# Mutating a nanobody against an IclR-like helix-turn-helix protein

The starting design was a 113-residue nanobody directed at an IclR-like helix-turn-helix domain-containing protein from Acidobacteriota.

Target sequence: MPCMNNNGEITEMARKILTAMSESASLPEIAAKTDVPLYRIRGAVRELVEAGLAAEQDQNYVITEIGAAALKKSGISL

Starting nanobody: QVQLVESGGGLVQPGRSLRLSCAASGYISSLSAMAWYRQAPGKQRELVASIIGSSFTDYADSVKGRFTISRDNGKNTVYLQMNSLKPEDTAVYYCNVGVKGYWGQGTQVTVSS

The predicted pose of the binder on its target:
Amino acid sequence: MPCMNNNGEITEMARKILTAMSESASLPEIAAKTDVPLYRIRGAVRELVEAGLAAEQDQNYVITEIGAAALKKSGISL
Amino acid sequence: QVQLVESGGGLVQPGRSLRLSCAASGYISSLSAMAWYRQAPGKQRELVASIIGSSFTDYADSVKGRFTISRDNGKNTVYLQMNSLKPEDTAVYYCNVGVKGYWGQGTQVTVSS
Repeated sequence: MPCMNNNGEITEMARKILTAMSESASLPEIAAKTDVPLYRIRGAVRELVEAGLAAEQDQNYVITEIGAAALKKSGISL
Repeated sequence: QVQLVESGGGLVQPGRSLRLSCAASGYISSLSAMAWYRQAPGKQRELVASIIGSSFTDYADSVKGRFTISRDNGKNTVYLQMNSLKPEDTAVYYCNVGVKGYWGQGTQVTVSS
């Protein structure tokens, strides 16, 4: 399930996942916070990192400034 | 690996316009975010504008309505049109592709009478 549409708009799933990594979090922690199965979280987070909305550090993930801006535009403040 | 080259900065009077360009080399996905940041003396670097895909844009409140980010299809180039420039826009401007924190030398924008 894609995290962004063809226009670059982030999906509801992407918004949930980015919100769950407002503080550094592991993939299992993100899965627990979003109530999304881990295998879907792995794929979604890889897509978000490739796009630059999330960053990986020591197998943890955190939203980037660009990701936070995308959330804010969608009506979610961190 | 991607290399970024910023250009288009200069010294201008308040109220004037500048257009910054950022040429990226290497492969960049059409859905990768590209962004402009700026850093004024004594301040932290701040996100000014971002674009995801072809048209999903966002702006810092201080520049909204005055600055426009755009992306050239197929050229790996992002632009920042800066209208109605103010002295507080004085800074070094850096572009960024959203994978890794790659920073070049930046381009200086000085708005002064």

Residues are numbered sequentially along each chain, not by an antibody scheme. All structures and effects on binding came from computation, not from experiment.

The binder lay across a target helix and two neighbouring loops. In CDR1, Ala33 made a main-chain hydrogen bond with target Ala51 and, together with Ala35, rested on target Ile66. Framework Leu47 met target Glu65. In CDR2, Ile52 and Phe56 reached the target loop around Gly8, while Phe56, Thr57 and Asp58 lined the target helix between Ala69 and Lys73. Each round mutated the running best, initially this design.

Round 1. I52F and T57D changed Ile52, which packed against target Gly8, Leu53 and Ile66, and Thr57, whose backbone hydrogen-bonded to target Lys73. Predicted affinity decreased relative to the running best. The variant could not be placed reliably on the target. Phenylalanine may have been too bulky for the isoleucine's space, though the aspartate could also have contributed.

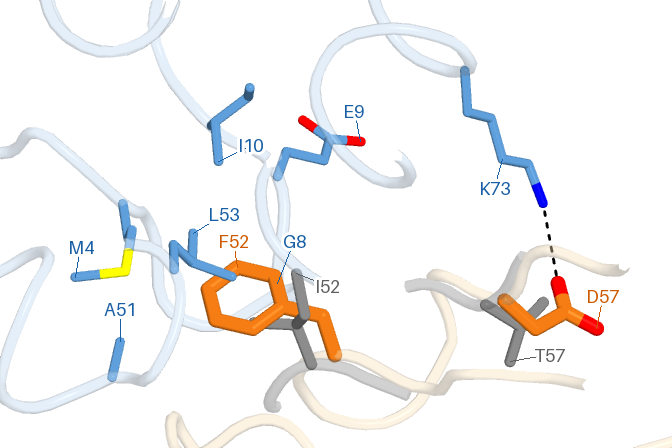
I52F and T57D near target Gly8, Leu53 and Lys73, with old side chains gray, new ones orange and target residues blue. In every panel, a dashed line is a polar contact in that particular model; the text follows the consensus of the predictions, so the two can differ.

Round 2. S54L replaced a serine that grazed target Asn6 and Asn7, and T57L replaced the threonine bonded to target Lys73. With these in the running best, modelled binding weakened. No dependable pose emerged, so contacts offered no explanation, although leucine was perhaps a poor partner for such polar neighbours.

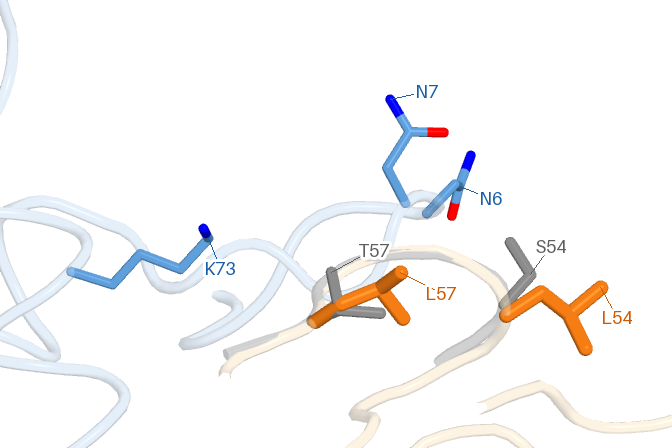
S54L and T57L beside target Asn6, Asn7 and Lys73.

Round 3. A35T enlarged an alanine resting on target Ile66, while F56L removed the ring that lay against target Gly8, Glu9, Ala70 and Lys73. Predicted binding was far lower, and the binder's placement became uncertain. A branched threonine may have crowded Ile66, or leucine may have covered too little of the ring's site.

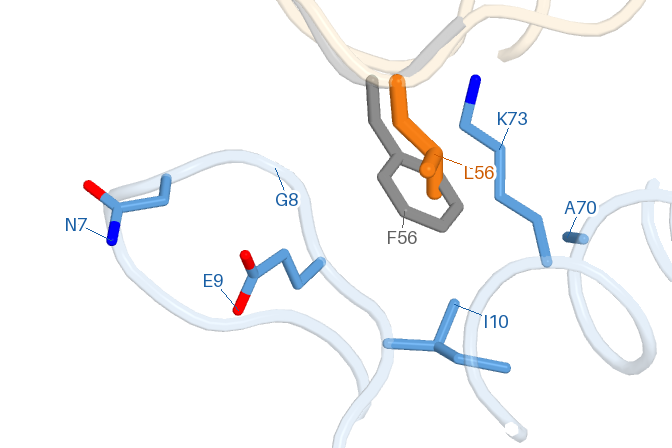
F56L among target Gly8, Glu9, Ala70 and Lys73.

Round 4. S32D put a negative charge where serine lightly touched target Glu50 and Ala51, and F56W enlarged the ring between the target's Gly8 loop and Lys73. The pair made for a worse predicted binder, with no trustworthy pose. Repulsion from Glu50 and an oversized indole were both plausible causes.

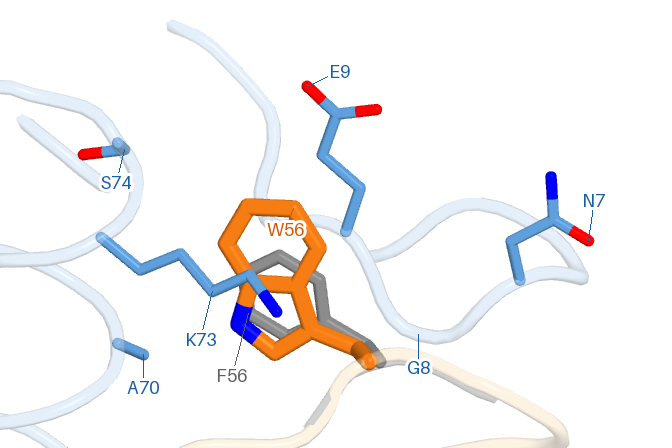
F56W with target Gly8, Glu9, Ala70 and Lys73.

Round 5. L31K replaced a leucine that only brushed target Met4, Asn5, Asn6, Gly8 and Ala51. D58N neutralized an aspartate lying against target Ala69 and Lys73. Computed affinity increased, and the variant became the running best. Lys31 packed on Met4, while Asn58 kept the aspartate's contacts and added a hydrogen bond to the Ala69 backbone. An amide can donate to a carbonyl where a carboxylate cannot, which may have helped, but either mutation could have produced the gain.

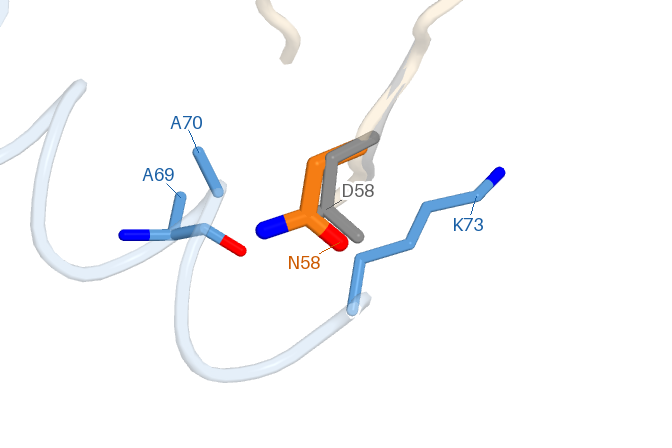
D58N alongside target Ala69, Ala70 and Lys73.

Round 6. I52D, N96R and G98S changed the isoleucine now packed on target Gly8 and Leu53, an asparagine skimming target Ile66, and a glycine skimming target Gly52. Once they were introduced, predicted binding weakened sharply and no convincing pose remained. Burying a carboxylate against Leu53 would probably be costly, though a long, charged arginine beside Ile66 was also suspect.

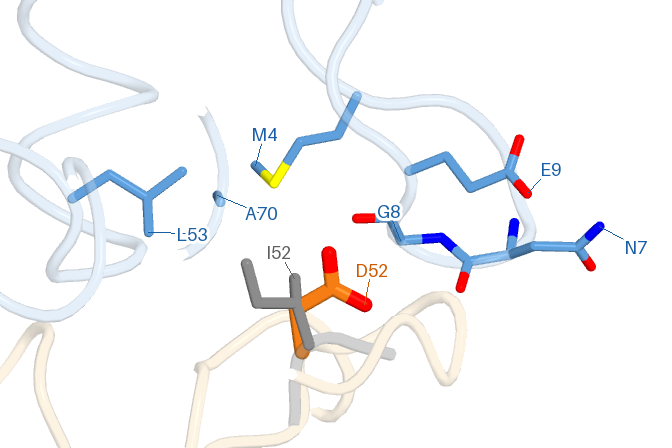
I52D overlaid on the earlier design's pose, near target Gly8 and Leu53.

Round 7. F56D exchanged the ring on target Gly8, Glu9, Ala70 and Lys73 for an acid, and T57Q lengthened the residue whose backbone bonded to Lys73. Modelled binding held about steady, and the running best stayed. Asp56 packed on Glu9 and formed a salt bridge with Lys73, while Gln57 kept the backbone bond. The salt bridge, or the glutamine, may have offset the lost ring packing.

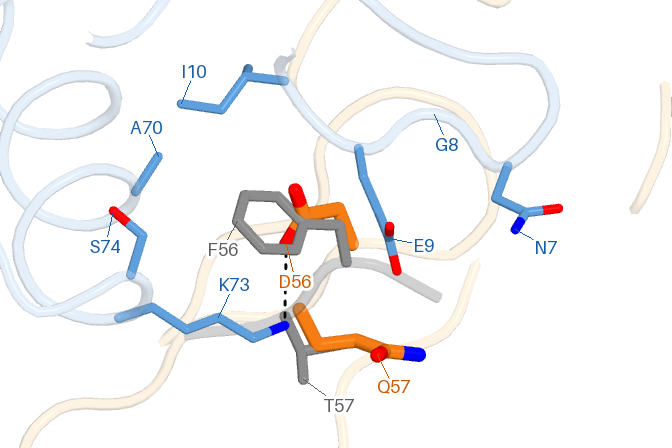
F56D and T57Q around target Glu9, Ala70 and Lys73.

Round 8. A33I and A35K enlarged both alanines on target Ile66, the first of which also shared a main-chain bond with target Ala51. They made for a much worse binder in the prediction, and its position could not be established. The two methyl groups probably let the binder sit close to Ile66, leaving little room for a branched chain or a lysine.

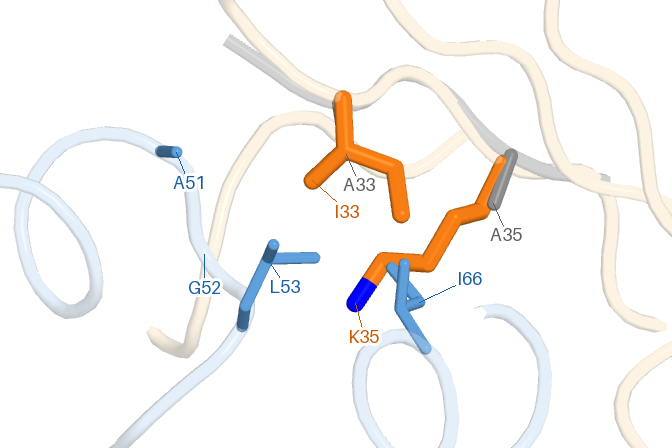
A33I and A35K overlaid on the earlier design's pose, by target Ala51 and Ile66.

Round 9. N58M replaced the asparagine that bonded to target Ala69 and packed on it and Lys73. V99I extended a valine resting on target Glu50. Predicted affinity roughly matched the running best, and neither mutation was kept. Met58 lost the hydrogen bond but spread across Ala69, Ala70 and Lys73, whereas Ile99 only grazed Glu50 and Gly52. Small gains and losses may have cancelled.

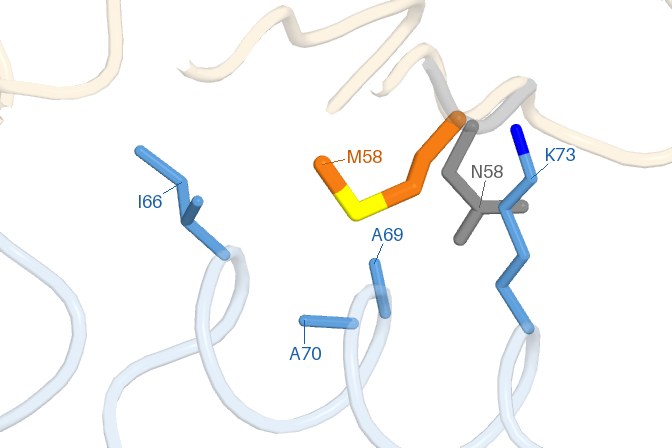
N58M against target Ala69, Ala70 and Lys73.

Round 10. A33F, G53S and F56M altered the alanine on target Ala51 and Ile66, a glycine just reaching target Asn7 and Gly8, and the ring spanning target Gly8 to Lys73. With all three introduced, computed binding weakened greatly, and no reliable complex formed. A phenyl ring in the alanine's close quarters was a likely problem, but the three effects could not be separated.

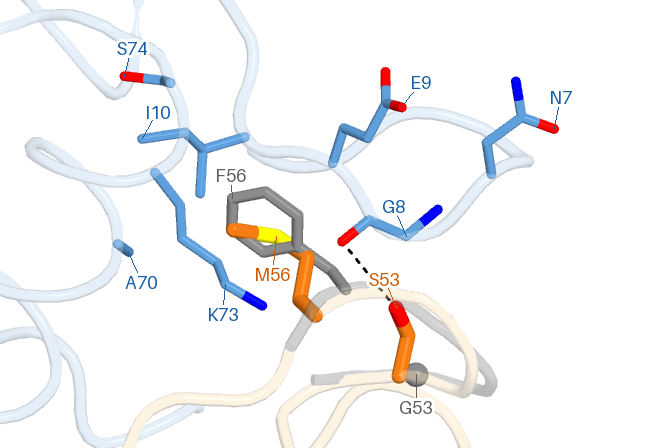
F56M and G53S near target Asn7, Gly8, Glu9 and Lys73.

Round 11. T57A shortened the threonine bonded through its backbone to target Lys73, and G98I added a side chain where glycine had scarcely met target Gly52. Predicted binding was lower. Yet Ala57 kept the bond, Ile98 packed on target Gly52 and Ile66, and binder Phe56 gained a main-chain bond with target Asn7. These contacts did not explain the decline, a reminder that touching more of a target need not help.

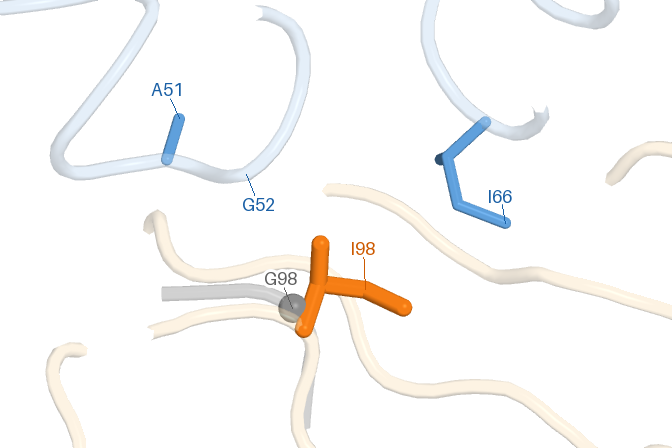
G98I next to target Ala51, Gly52 and Ile66.

Round 12. K31Y, I52D and F56D replaced the lysine on target Met4, the isoleucine on target Gly8 and Leu53, and the ring on target Gly8, Glu9, Ala70 and Lys73. The result was a far worse predicted binder without a credible pose. As in round 6, an acid faced Leu53, and here two neighbouring hydrophobic contacts gave way to charges near target Glu9, which probably compounded the cost.

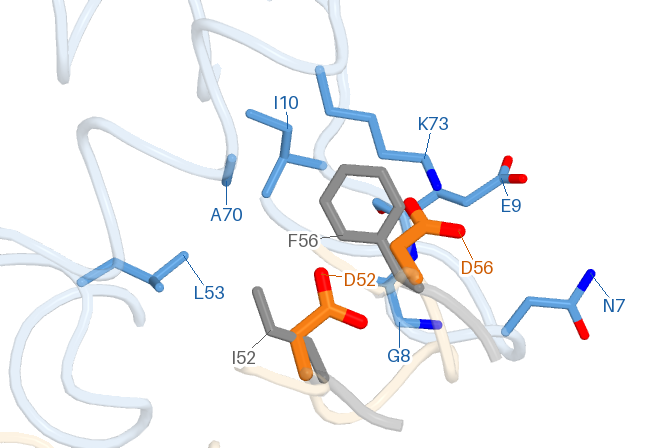
F56D and I52D overlaid on the earlier design's pose, among target Gly8, Glu9, Leu53 and Lys73.

Round 13. S55A trimmed a serine at the fringe of target Asn7, and F56K put lysine in place of the ring bridging the target's Gly8 loop and helix. Modelled affinity decreased. Both new residues made main-chain bonds with Asn7, and binder Ile52 regained target Ile66, but Lys56 packed only on Gly8. Losing target Glu9, Ala70 and Lys73 seemed to outweigh the additions, and Lys73 may have repelled the new charge.

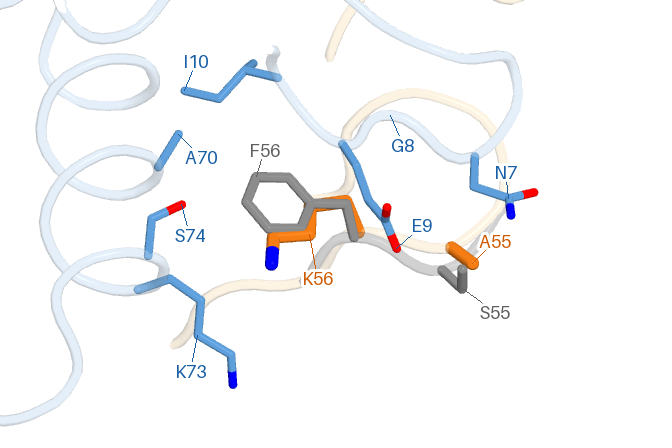
F56K and S55A by target Asn7, Gly8, Glu9 and Lys73.

Round 14. T57V and N58I placed branched hydrocarbons at the threonine bonded to target Lys73 and the asparagine contacting target Ala69 and Lys73. In the running best, they weakened predicted binding. Val57 kept the backbone bond, but Ile58 packed on target Ile66, Ala69 and Ala70, giving up Lys73 and the Ala69 hydrogen bond. The binder shifted, and its Val99 left target Glu50. Branching close to the backbone may have fitted this helix poorly.

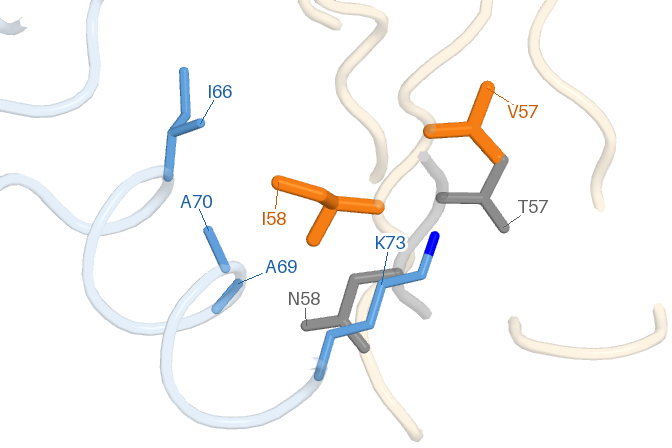
N58I and T57V along target Ile66, Ala69, Ala70 and Lys73.

Round 15. S32Y, T57F and N58W installed aromatics at the serine grazing target Glu50 and Ala51, the threonine bonded to target Lys73, and the asparagine on target Ala69 and Lys73. Computed binding was lower. Tyr32 packed on Glu50 and Phe57 retained the backbone bond, but Trp58 met only Ala69, without a hydrogen bond, and binder Ser50 lost its contact with target Ile66. The rings may have held the surfaces apart.

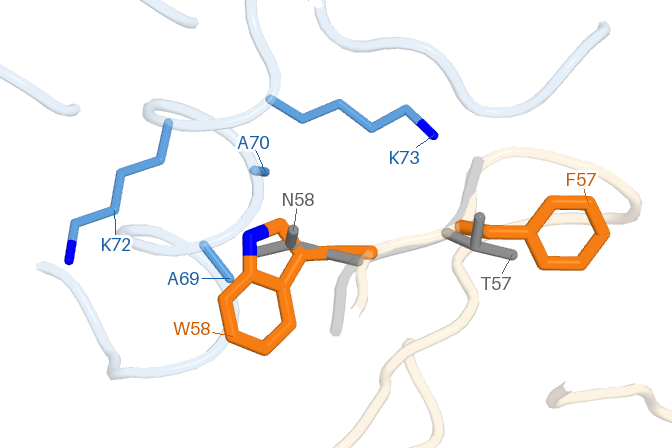
N58W and T57F beside target Ala69, Lys72 and Lys73.

Round 16. A35Y enlarged the alanine on target Ile66, and G53A added a methyl to the glycine bordering target Asn7 and Gly8. These made for a much poorer predicted binder, which found no well-defined position. Every variant that enlarged Ala35 had fared this way, suggesting a tight space, although each carried another mutation and the glycine's flexibility may also have mattered.

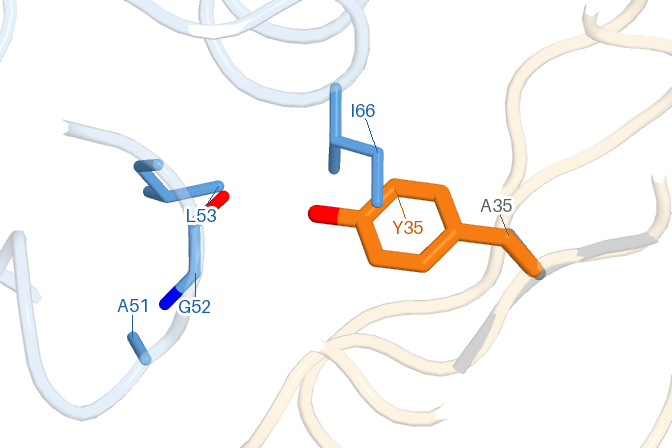
A35Y overlaid on the earlier design's pose, near target Leu53 and Ile66.

Round 17. S32R, N58M and G98D changed the serine brushing target Glu50 and Ala51, the asparagine on target Ala69 and Lys73, and the glycine brushing target Gly52. Predicted affinity increased, giving a new running best. Arg32 packed on Glu50 and Ala51 and hydrogen-bonded to the Glu50 backbone. Met58 again covered Ala69, Ala70 and Lys73. Asp98 made no lasting contact, and binder Val99 left Glu50. Since N58M had appeared in a neutral pair, arginine's reach and positive charge near Glu50 offered an attractive, though untested, explanation.

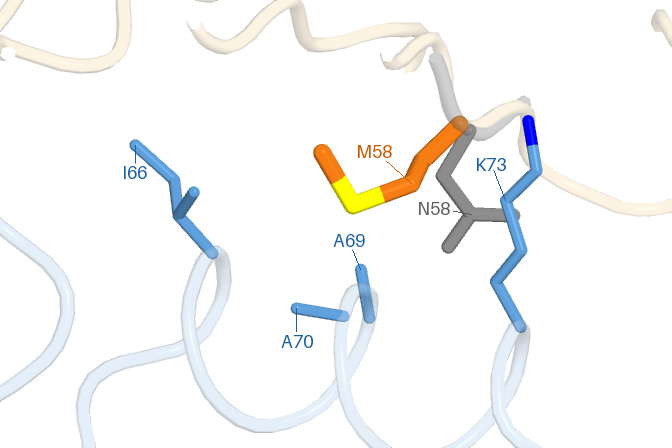
N58M with target Ile66, Ala69, Ala70 and Lys73.

Round 18. T57Q replaced the threonine whose backbone bonded to target Lys73, and V99P replaced a valine that no longer held any target contact. Modelled binding improved, and both mutations were carried forward. Gln57 preserved the backbone bond and Pro99 had no stable contact, so the interface did not account for the gain. Proline may have stiffened CDR3, or glutamine may have suited its polar surroundings.

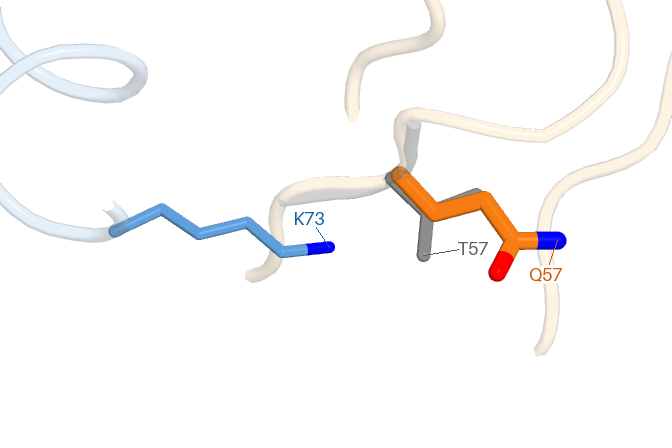
T57Q beside target Lys73.

Round 19. F56D again replaced the ring on target Gly8, Glu9, Ala70 and Lys73, this time with D98N at an aspartate lacking steady target contact. Predicted binding was far lower, and the running best stayed. Asn98 remained unengaged. Asp56 packed on Gly8 and Glu9, bonded to the Glu9 backbone and formed a salt bridge with Lys73, but it lost Ala70 and sat close to Glu9's negative charge. That repulsion, not seen in round 7, may explain the different outcome, though D98N could have contributed.

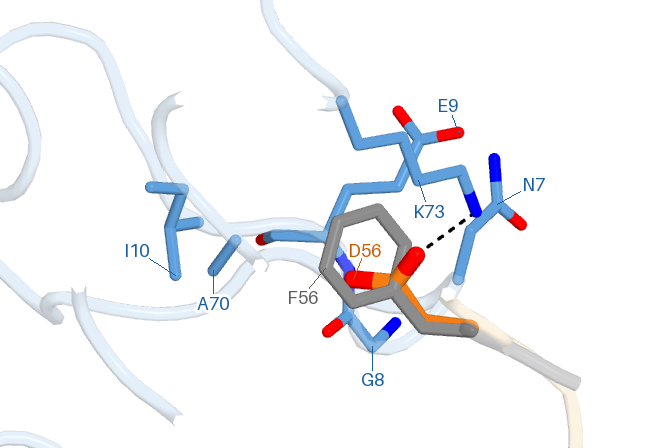
F56D among target Gly8, Glu9, Ala70 and Lys73.

The best design overall came from round 18 and carried L31K, S32R, T57Q, D58M, G98D and V99P. It was predicted to bind far better than the start, with a confidently modelled interface.

Final nanobody: QVQLVESGGGLVQPGRSLRLSCAASGYISSKRAMAWYRQAPGKQRELVASIIGSSFQMYADSVKGRFTISRDNGKNTVYLQMNSLKPEDTAVYYCNVDPKGYWGQGTQVTVSS

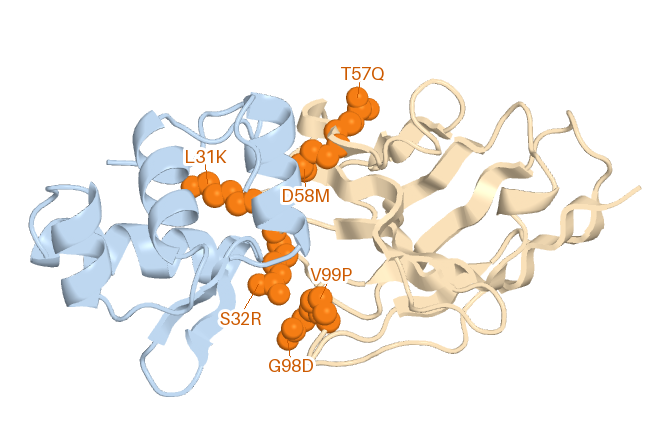
The whole final complex, with the target pale blue, the binder pale orange and side chains that differ from the start as orange spheres.

Because mutations always came in groups, the lessons for single positions are inferences. The predictions favor a close, hydrophobic fit around target Ile66 and Leu53, supplied by binder Ala33, Leu47, Ser50 and Ile52. Positions 33 and 35 appear to need small side chains, with Ala33 keeping its main-chain bond to target Ala51, and position 52 a medium aliphatic one. Phenylalanine at 56 is favored for spanning the target's Gly8 loop and helix, since no variant replacing it improved.

Along that helix, the predictions favor an unbranched, neutral side chain at binder 58, such as methionine across target Ala69, Ala70 and Lys73. Position 57 bonds to Lys73 through its backbone, with glutamine in the best design. At the edges, they favor long basic residues, Lys31 on target Met4 and Arg32 at target Glu50 and Ala51, while framework Asp61 pairs with target Lys72. CDR3 positions 98 and 99 need not touch the target. The predictions argue against bulk at 33 and 35, large rings or branched chains at 58, a charge against target Leu53, and an acid close to target Glu9.